The target is pyrimidine/purine nucleoside phosphorylase from Rhodopirellula baltica.

Target sequence: MQVNEYFDGNVTSIAFENGEGRATSGVMLVGDYEFGTSEKELMKIVSGKLEAKLPGEPGFRAYPAGSEFRIDANQKFQVRVIEPTAYLCFYS

Starting antibody Fv, with the heavy (HC) and light (LC) chains each numbered sequentially: VH: QVQLVQSGAEVKKPGASVKVSCKASGYTLTDSYTNWVRQAPGQGLEWMGEIRDDYGYTYYDEKFQGRVTMTRDTSISTAYMELSRLRSDDTAVYYCARVVVEEDWSLAYWGQGTTVTVSS VL: DIQMTQSPSFLSASVGDRVTITCRASQSVSNYLAWYQQKPEKAPKRLIYKASTLQSGVPSRFSGSGSGTEFTLTISSLQPEDFATYYCQQDYVPGQTFGQGTKLEIK

Predicted complex (target, then binder):
């Protein structure tokens, strides 16, 4: 399995693919991050809590476990991780 | 300056669908969120969902999941909310409301409301 | 889900009175709290956002305070046009939640 590390190992993900498509499963430690997208993403929060500010939005919004958000391709967005967060990200 | 003008009152039978429109003027419907809120007679405000106007991404309250569809047509600055399989307890005033991106996520502008009556 | 509870649900007051309405969240919403005024047969009107920021055009007798789980709306000297129903709303988590409302009537 391909393991990806970002931000000095504070964000780590594993790539996989199944019937729902291409995905990563990962963990973000507490911190502030900026991510870029090359494809559309569906972010699903499995455990923990983060805030995200997407392009064109009025500000950050909190995404607890069980919630999700979408980001279009070729964007940058900001994330504040409130507690260590496990997530799934689907690419399309 | 900014106005949200909604379609007129509707009377429906149980099992039918209703589609309410919300036209924005003095502002372009391309880079904000349109929210839908309803209010049954004598009751409080109930949030139904939101749509991100530029990409069309939606998020619905759990109570309406599977019955509500929110869409928009940015070329005519108009948002739509369709509620299917209507029941008598869907009788309410339906409001559209919009976020001002420079401010916050709260609802700065409101339409005049559309009364939907569901009677058997 | 975040539940918003207002108190009181009903309030009777006289012109000139100082009025305070409280809103409590079941979990922290930071300062993501707005207040709305609604008169009969009218759409709601936003008064306060970000807990304490006064909407342009709203009289300065209205003020908001609080953060986290407890918030207040204060009307420093009640005017005849202030008799209405008031709602708080959290906008921290998607699925924006309104309080049940506070009806303010003339004594």
């Amino acid at each position: 399995m391909q393991v990806n590390e970002y931000f000095d190992g504070n964000v780590t993900s594993i790539a996989f693919e199944n019937g729902e498509g291409r995905a990563t499963s990962g963990v973000m430690l507490v911190g502030d991050y900026e991510f870029g997208t090359s494809e559309k993403e569906l972010m699903k929060i499995v455990s923990g809590k983060l805030e995200a500010k997407l392009p064109g939005e009025p500000g950050f919004r909190a995404y607890p476990a069980g919630s999700e958000f979408r980001i279009d391709a070729n964007q940058k967005f900001q994330v504040r991780v409130i507690e260590p967060t496990a997530y799934l990200c689907f690419y399309s | 300056q900014v106005q949200l003008v909604q379609s007129g009152a509707e009377v429906k039978k149980p099992g039918a669908s209703v589609k309410v429109s919300c036209k924005a003027s003095g502002y372009t419907l391309t880079d904000s969120y349109t929210n839908w809120v309803r209010q049954a007679p004598g009751q409080g405000l109930e949030w139904m969902g939101e749509i991100r106007d530029d990409y069309g991404y939606t998020y619905y309250d759990e109570k309406f999941q599977g019955r509500v569809t929110m869409t928009r047509d940015t070329s005519i600055s108009t948002a739509y909310m369709e509620l299917s399989r209507l029941r008598s307890d869907d009788t309410a005033v339906y409001y559209c409301a919009r976020v001002v991106v420079e401010e916050d996520w709260s609802l700065a502008y409101w339409g005049q409301g559309t009364t939907v009556t569901v009677s058997s | 889900d975040i539940q918003m509870t207002q108190s009181p649900s009903f309030l009777s007051a006289s012109v000139g009175d100082r009025v305070t309405i409280t809103c409590r969240a079941s979990q922290s919403v930071s300062n993501y709290l707005a207040w709305y005024q609604q008169k009969p047969e009218k759409a709601p009107k936003r008064l306060i956002y970000k807990a304490s920021t006064l909407q342009s055009g709203v009289p300065s007798r209205f003020s908001g305070s609080g953060s986290g789980t407890e918030f207040t709306l204060t009307i420093s000297s009640l005017q005849p046009e202030d008799f209405a129903t008031y709602y708080c709303q959290q906008d921290y988590v998607p699925g924006q939640t309104f309080g049940q409302g506070t009806k303010l009537e003339i004594k």

All structures here are predicted, and every statement about binding is computed from them rather than measured.

Design 1 applies HC R52Y + LC Q96F to the starting sequence and is predicted to bind far worse. In the parent sequence, HC R52 in CDR-H2 forms a salt bridge with target E57 and a hydrogen bond to the backbone of target P55, while LC Q96 in CDR-L3 only grazes target R61. Tyrosine cannot supply the positive charge, a plausible cost, but the variant has no reliable binding geometry from which to read new contacts.

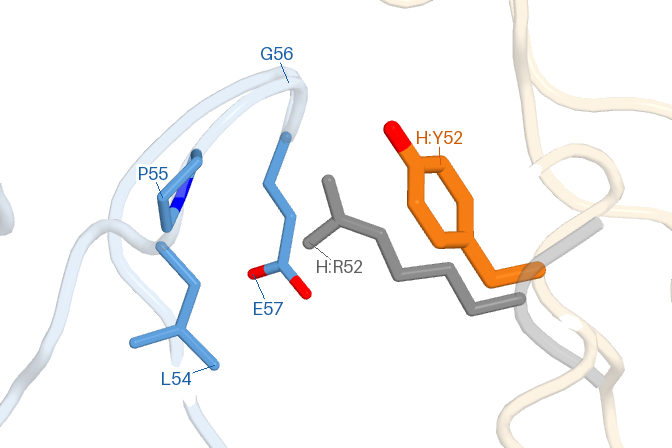
HC R52Y near target P55 and E57, with the old side chain gray, the new one orange and target residues blue. The close-ups each come from a single predicted structure, whose polar contacts are dashed; the text follows the consensus of the predictions, so the two can differ.

Design 2, HC R52M + LC V93P, has far lower predicted affinity than the starting sequence. Methionine lacks arginine's charge and side-chain hydrogen-bond donors, and proline constrains the CDR-L3 backbone where valine rests against target P64. Either could be responsible, and the placement of the antibody is again too uncertain to interpret.

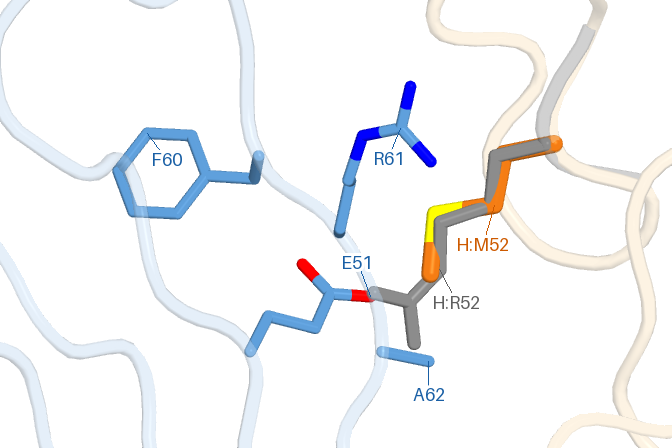
HC R52M, with the old binder overlaid on the new pose and target E51, F60, R61 and A62 drawn.

Design 3 makes the CDR-L3 change LC P94V, which is predicted to strengthen binding. Valine keeps proline's contacts with target R61 and Y63 and adds a main-chain hydrogen bond to the backbone of target A62. Proline has no amide hydrogen to donate, so supplying one probably explains the gain. Elsewhere, HC Y59 meets target E68 and HC V101 meets target P58, although the HC R52 salt bridge and the hydrogen bonds to target F60 disappear. This design becomes the parent sequence.

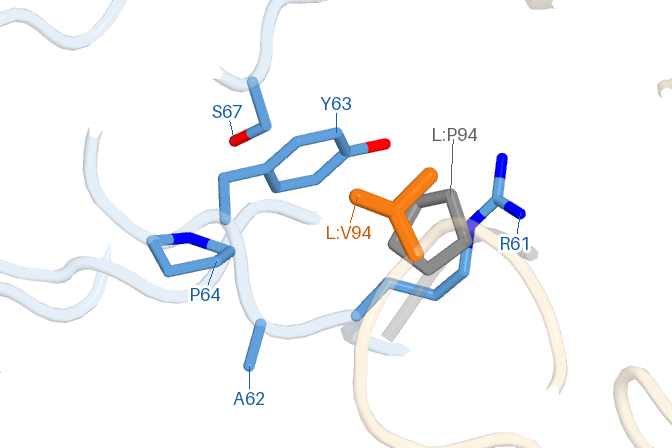
LC P94V beside target R61, A62, Y63 and P64.

In design 4, the CDR-H3 pair HC V101L + HC W105Y is computed to be strongly unfavorable. Leucine preserves valine's contact with target P58. Tryptophan lies across target E57, P58 and R61 and donates a hydrogen bond to the G59 backbone; tyrosine bonds to E57 but loses P58 and G59. Poorer coverage of this target loop is a possible cause, though the two changes are not separated.

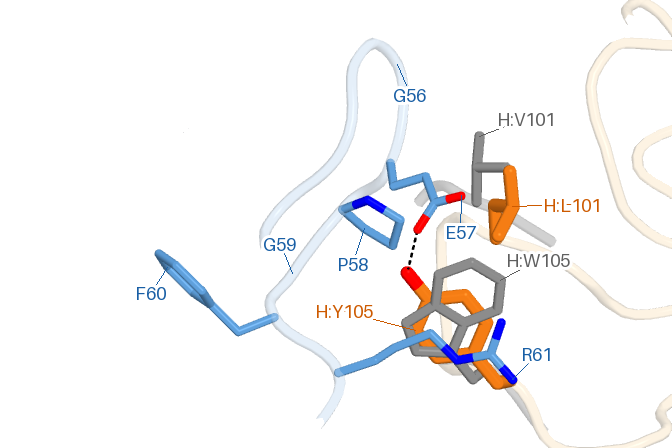
HC V101L + HC W105Y along target residues G56 to R61.

Design 5 carries HC E50W + LC Y92M and is predicted to bind much worse. At HC 50 in CDR-H2, a salt bridge to target R61 gives way to simple packing. In CDR-L3, methionine loses tyrosine's hydrogen bond to target E51 but adds contact with target F60 and R61. Replacing the arginine's charge partner with a bulky ring may be the greater cost, but the pair leaves this open.

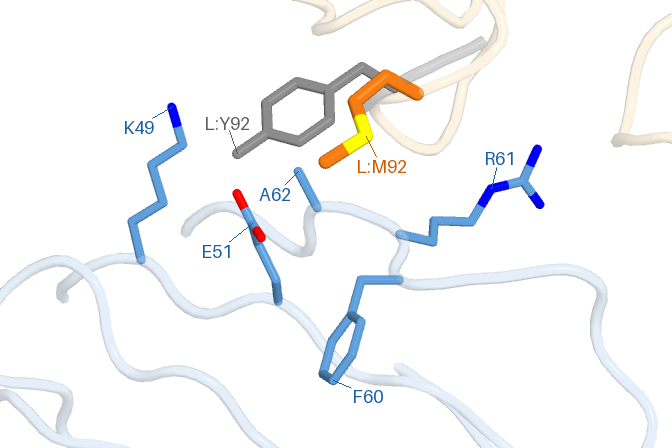
LC Y92M among target E51, F60, R61 and A62.

With LC Y92W alone, design 6 has lower predicted affinity. Tryptophan also reaches target F60 and R61 and gives up the hydrogen bond to target E51. Meanwhile HC W105 loses its bond to the target G59 backbone. The larger ring may disturb the fit of its neighbors, so touching more residues need not help.

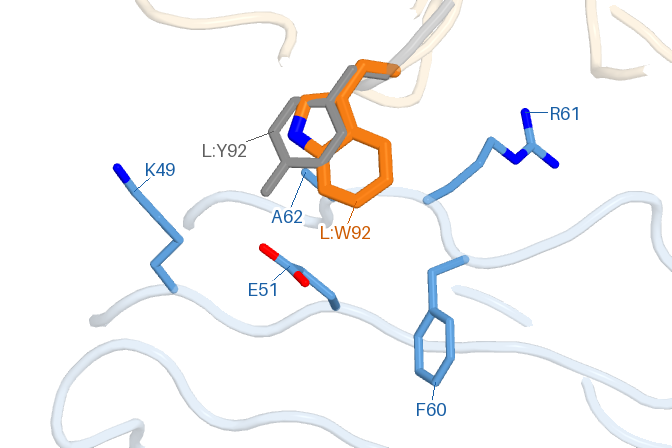
LC Y92W with target K49, E51, F60, R61 and A62.

Design 7 introduces HC Y57N in CDR-H2 and is predicted to weaken binding. Tyrosine lies against target R70 and I71, whereas asparagine contacts target E68 and R70. HC Y59 and HC V101 lose their contacts with target E68 and P58, and HC R52 trades its backbone hydrogen bond for the salt bridge. A broad ring appears to suit this target strand better than a small amide.

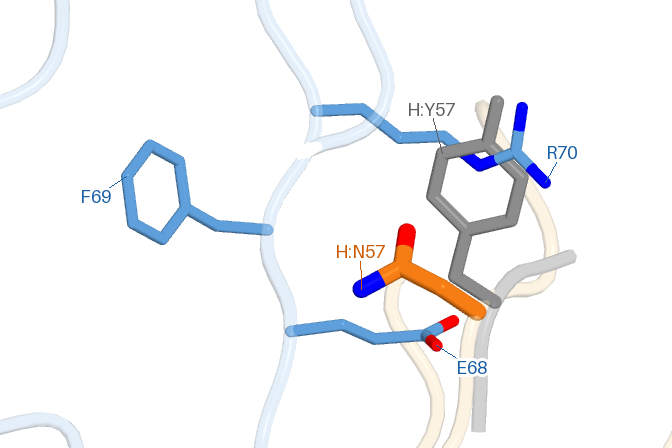
HC Y57N near target E68, F69 and R70, with the old binder overlaid on the new pose.

Design 8, HC W105F + LC Y92F, leaves predicted affinity about the same, and the parent sequence is retained. HC F105 still covers target E57, P58 and R61 but cannot bond to G59. LC F92 loses the hydrogen bond to target E51 and gains contact with target F60 and R61. Both bonds may be dispensable when ring packing survives, although one change could be masking the cost of the other.

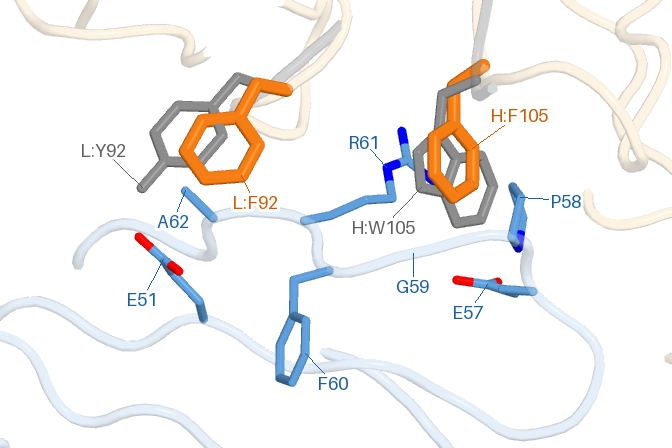
HC W105F + LC Y92F against target E51 and the stretch from E57 to A62.

For design 9, HC R52M + HC W105L, predicted affinity is far lower. Methionine loses the hydrogen bond to target P55 and finds no lasting partner. Leucine keeps only target R61 from tryptophan's footprint, and HC V101 parts from target P58. Together the changes release much of the target's P55 to G59 loop, which probably accounts for the decline.

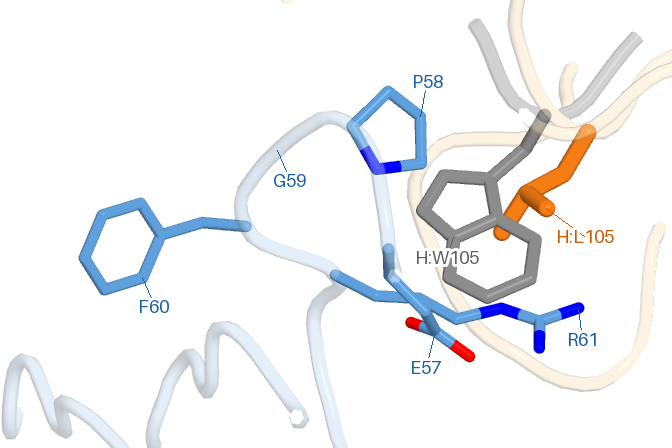
HC W105L beside target residues E57 to R61.

Design 10 combines HC Y55R + LC Q27Y and is computed to be unfavorable. In CDR-H2, arginine keeps tyrosine's contact with target D72 and adds a salt bridge, but it also approaches the positive target K40. In CDR-L1, glutamine's hydrogen bond to target K49 dwindles to a glancing contact. Repulsion, the lost bond or both may outweigh the new charge pair.

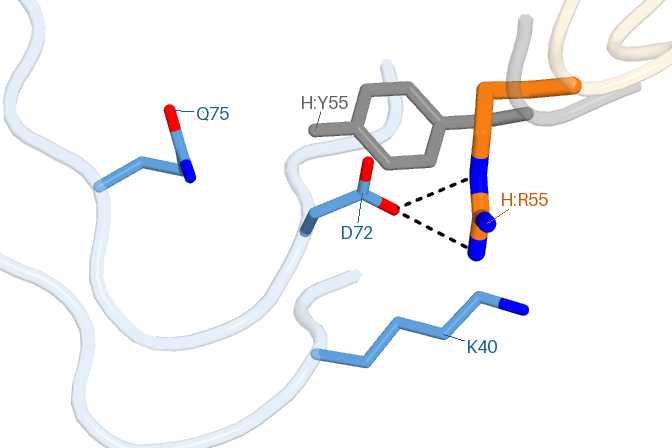
HC Y55R near target K40, D72 and Q75.

Design 11 combines HC V101L + LC Y92F and is predicted to bind better. Leucine reaches target E57 as well as P58. Phenylalanine gives up the hydrogen bond to target E51, adds packing with target F60 and R61, and keeps the backbone bond to target A62. HC R52 regains its salt bridge, and HC W105 now rests against target G59 without bonding to it. Closer nonpolar packing is a reasonable explanation, though neither change is tested alone. Both enter the parent sequence, and the result suggests that HC W105Y is the main liability in design 4.

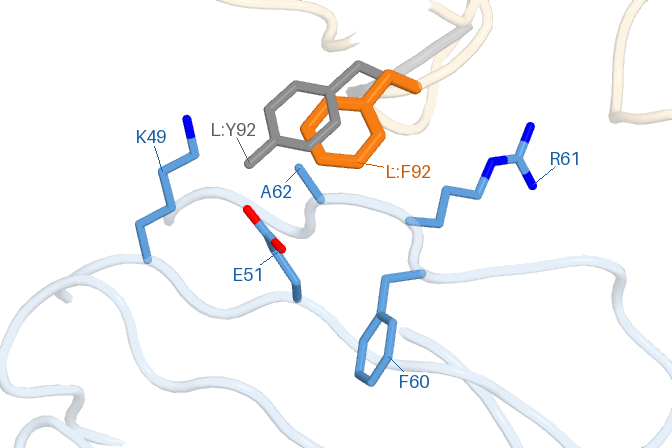
LC Y92F among target K49, E51, F60, R61 and A62.

In design 12, HC Y55N + LC Q96L is computed to be slightly favorable. Asparagine largely withdraws from target D72, and HC Y57 settles against that residue. Leucine, like the glutamine it replaces, only brushes target R61. These contacts do not clearly explain the small gain. Both changes are carried forward.

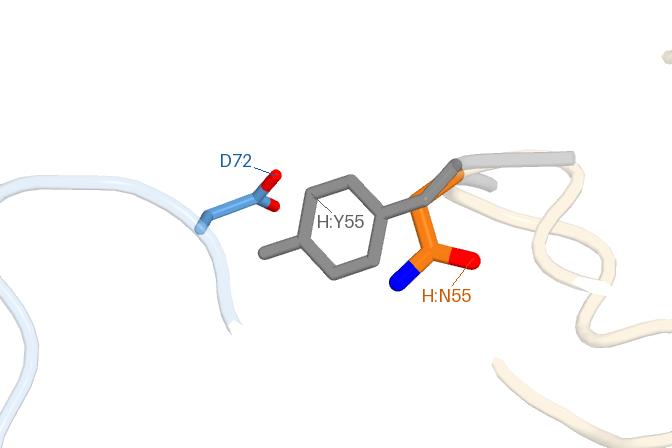
HC Y55N next to target D72.

Design 13 reverses a CDR-H3 charge with HC E103K, and predicted binding is essentially unchanged. Both side chains make only marginal contact with target P58, so the position seems too peripheral for its charge to matter much. The change is not kept.

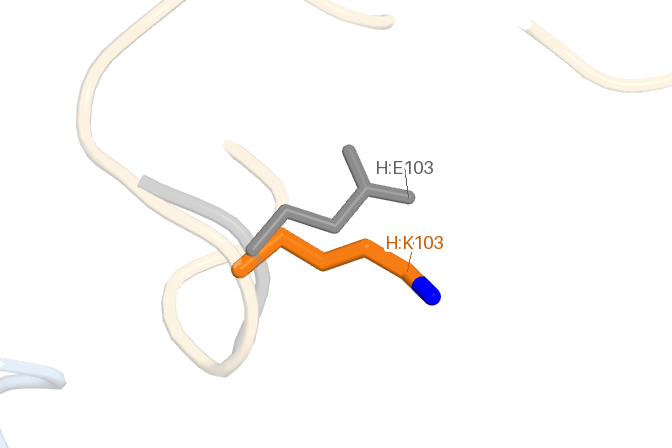
HC E103K, with no target residue near enough to be drawn.

Design 14, HC R52Y + HC W105F, is predicted to weaken binding greatly. Tyrosine loses both of arginine's interactions, with target P55 and E57, and phenylalanine no longer reaches target G59. HC Y33 also loses its packing with target E57, while HC D54 comes close to the similarly charged target D72. Since HC W105F is tolerated in design 8, suspicion falls on the missing arginine or on the combination.

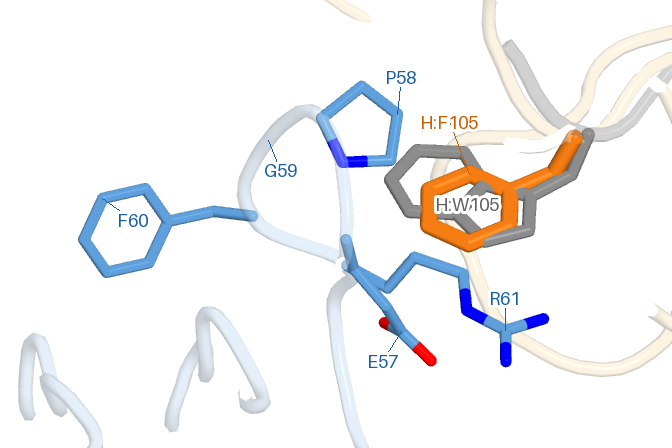
HC W105F over target residues E57 to R61.

With HC Y59T + HC E102L, design 15 is predicted to bind worse. The CDR-H2 tyrosine lies against target S67 and E68, whereas the shorter threonine makes no consistent contact. HC 102 in CDR-H3 remains at the fringe of target P58 with either side chain, making the lost ring the likelier cause.

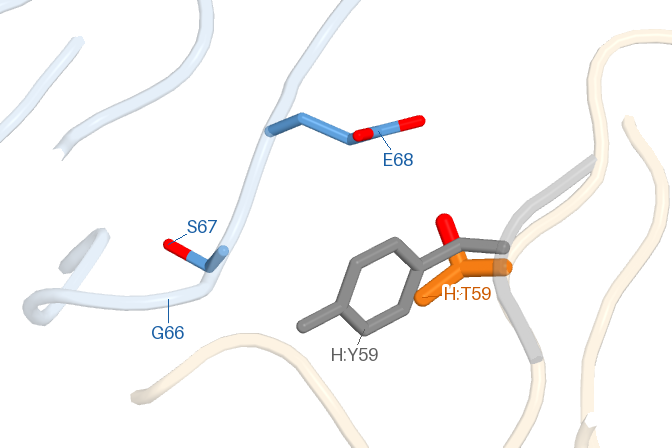
HC Y59T beside target G66, S67 and E68.

Design 16 makes HC R52Y alone, and predicted affinity is lower. The salt bridge to target E57 and the hydrogen bond to target P55 vanish, tyrosine finds no stable partner, and HC Y59 leaves target S67 and E68. This single change shows that arginine is preferred here. The steeper fall in design 14 suggests that HC W105F adds a cost once the arginine is gone.

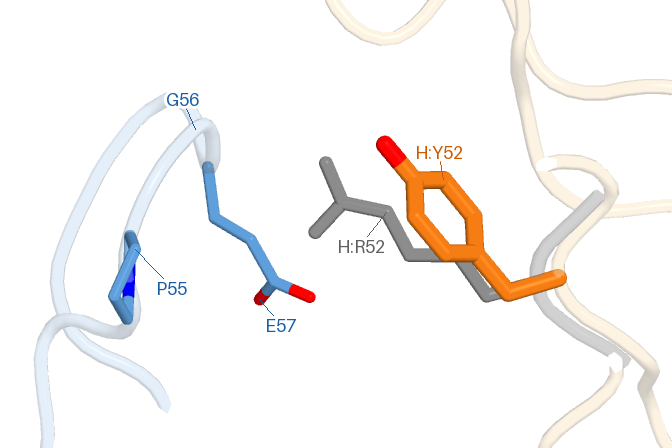
HC R52Y facing target P55, G56 and E57.

In design 17, HC L101Y + LC F92D is computed to be strongly unfavorable. Tyrosine maintains leucine's contact with target P58. Aspartate keeps the backbone bond to target A62 but loses the ring's packing with target E51, F60, R61 and A62, and it places a negative charge near E51. Lost packing and repulsion probably both contribute, although a cost from HC L101Y cannot be excluded.

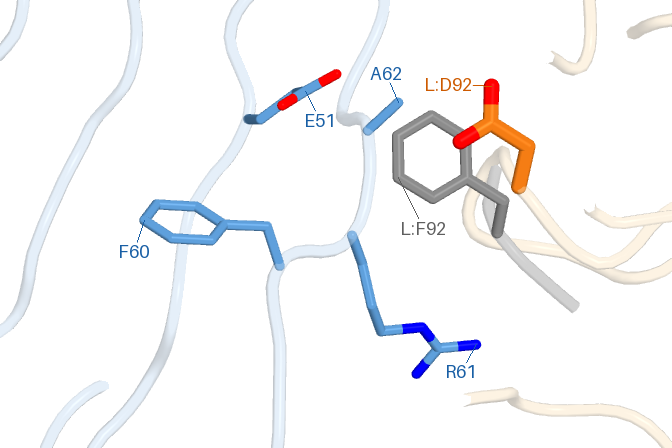
LC F92D near target E51, F60, R61 and A62.

The best sequence overall is design 12, which carries HC Y55N + HC V101L + LC Y92F + LC P94V + LC Q96L. It is predicted to bind far better than the starting antibody, and its interface is modelled with confidence.

Final sequence: VH: QVQLVQSGAEVKKPGASVKVSCKASGYTLTDSYTNWVRQAPGQGLEWMGEIRDDNGYTYYDEKFQGRVTMTRDTSISTAYMELSRLRSDDTAVYYCARVVLEEDWSLAYWGQGTTVTVSS VL: DIQMTQSPSFLSASVGDRVTITCRASQSVSNYLAWYQQKPEKAPKRLIYKASTLQSGVPSRFSGSGSGTEFTLTISSLQPEDFATYYCQQDFVVGLTFGQGTKLEIK

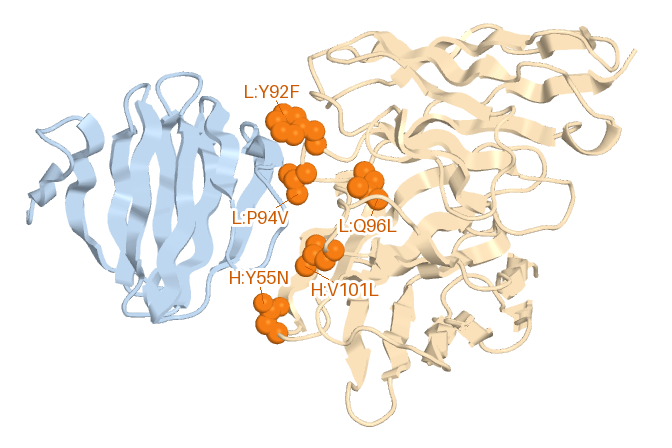
The final complex, with the target pale blue, the binder pale orange and the side chains that differ from the start as orange spheres.

Against this target, the predictions favor a binder that holds the stretch from P55 to P64 with complementary charges, ring packing and backbone hydrogen bonds. HC R52 supplies the positive partner for target E57, supported by a hydrogen bond from HC Y33, and HC E50 supplies the negative partner for target R61. HC 105 is best left as tryptophan across the loop, with leucine at HC 101 against target P58. Phenylalanine at HC 105 is tolerated in one pairing, while tyrosine and leucine appear only in designs predicted to be much weaker.

In CDR-L3, the predictions favor phenylalanine at LC 92 and valine, with its free backbone amide, at LC 94, both bonded to the main chain of target A62. Between them, LC V93 covers target P64. Tyrosines at HC 57 and HC 59 extend the interface along target S67 to D72, whereas the changes tried at HC 103, and jointly to HC N55 and LC L96, have little effect.

The predictions argue against removing either charge partner, shrinking those two tyrosines, or placing tryptophan or an acid at LC 92. They also suggest caution with any new salt bridge that brings like charges together, as arginine at HC 55 does near target K40.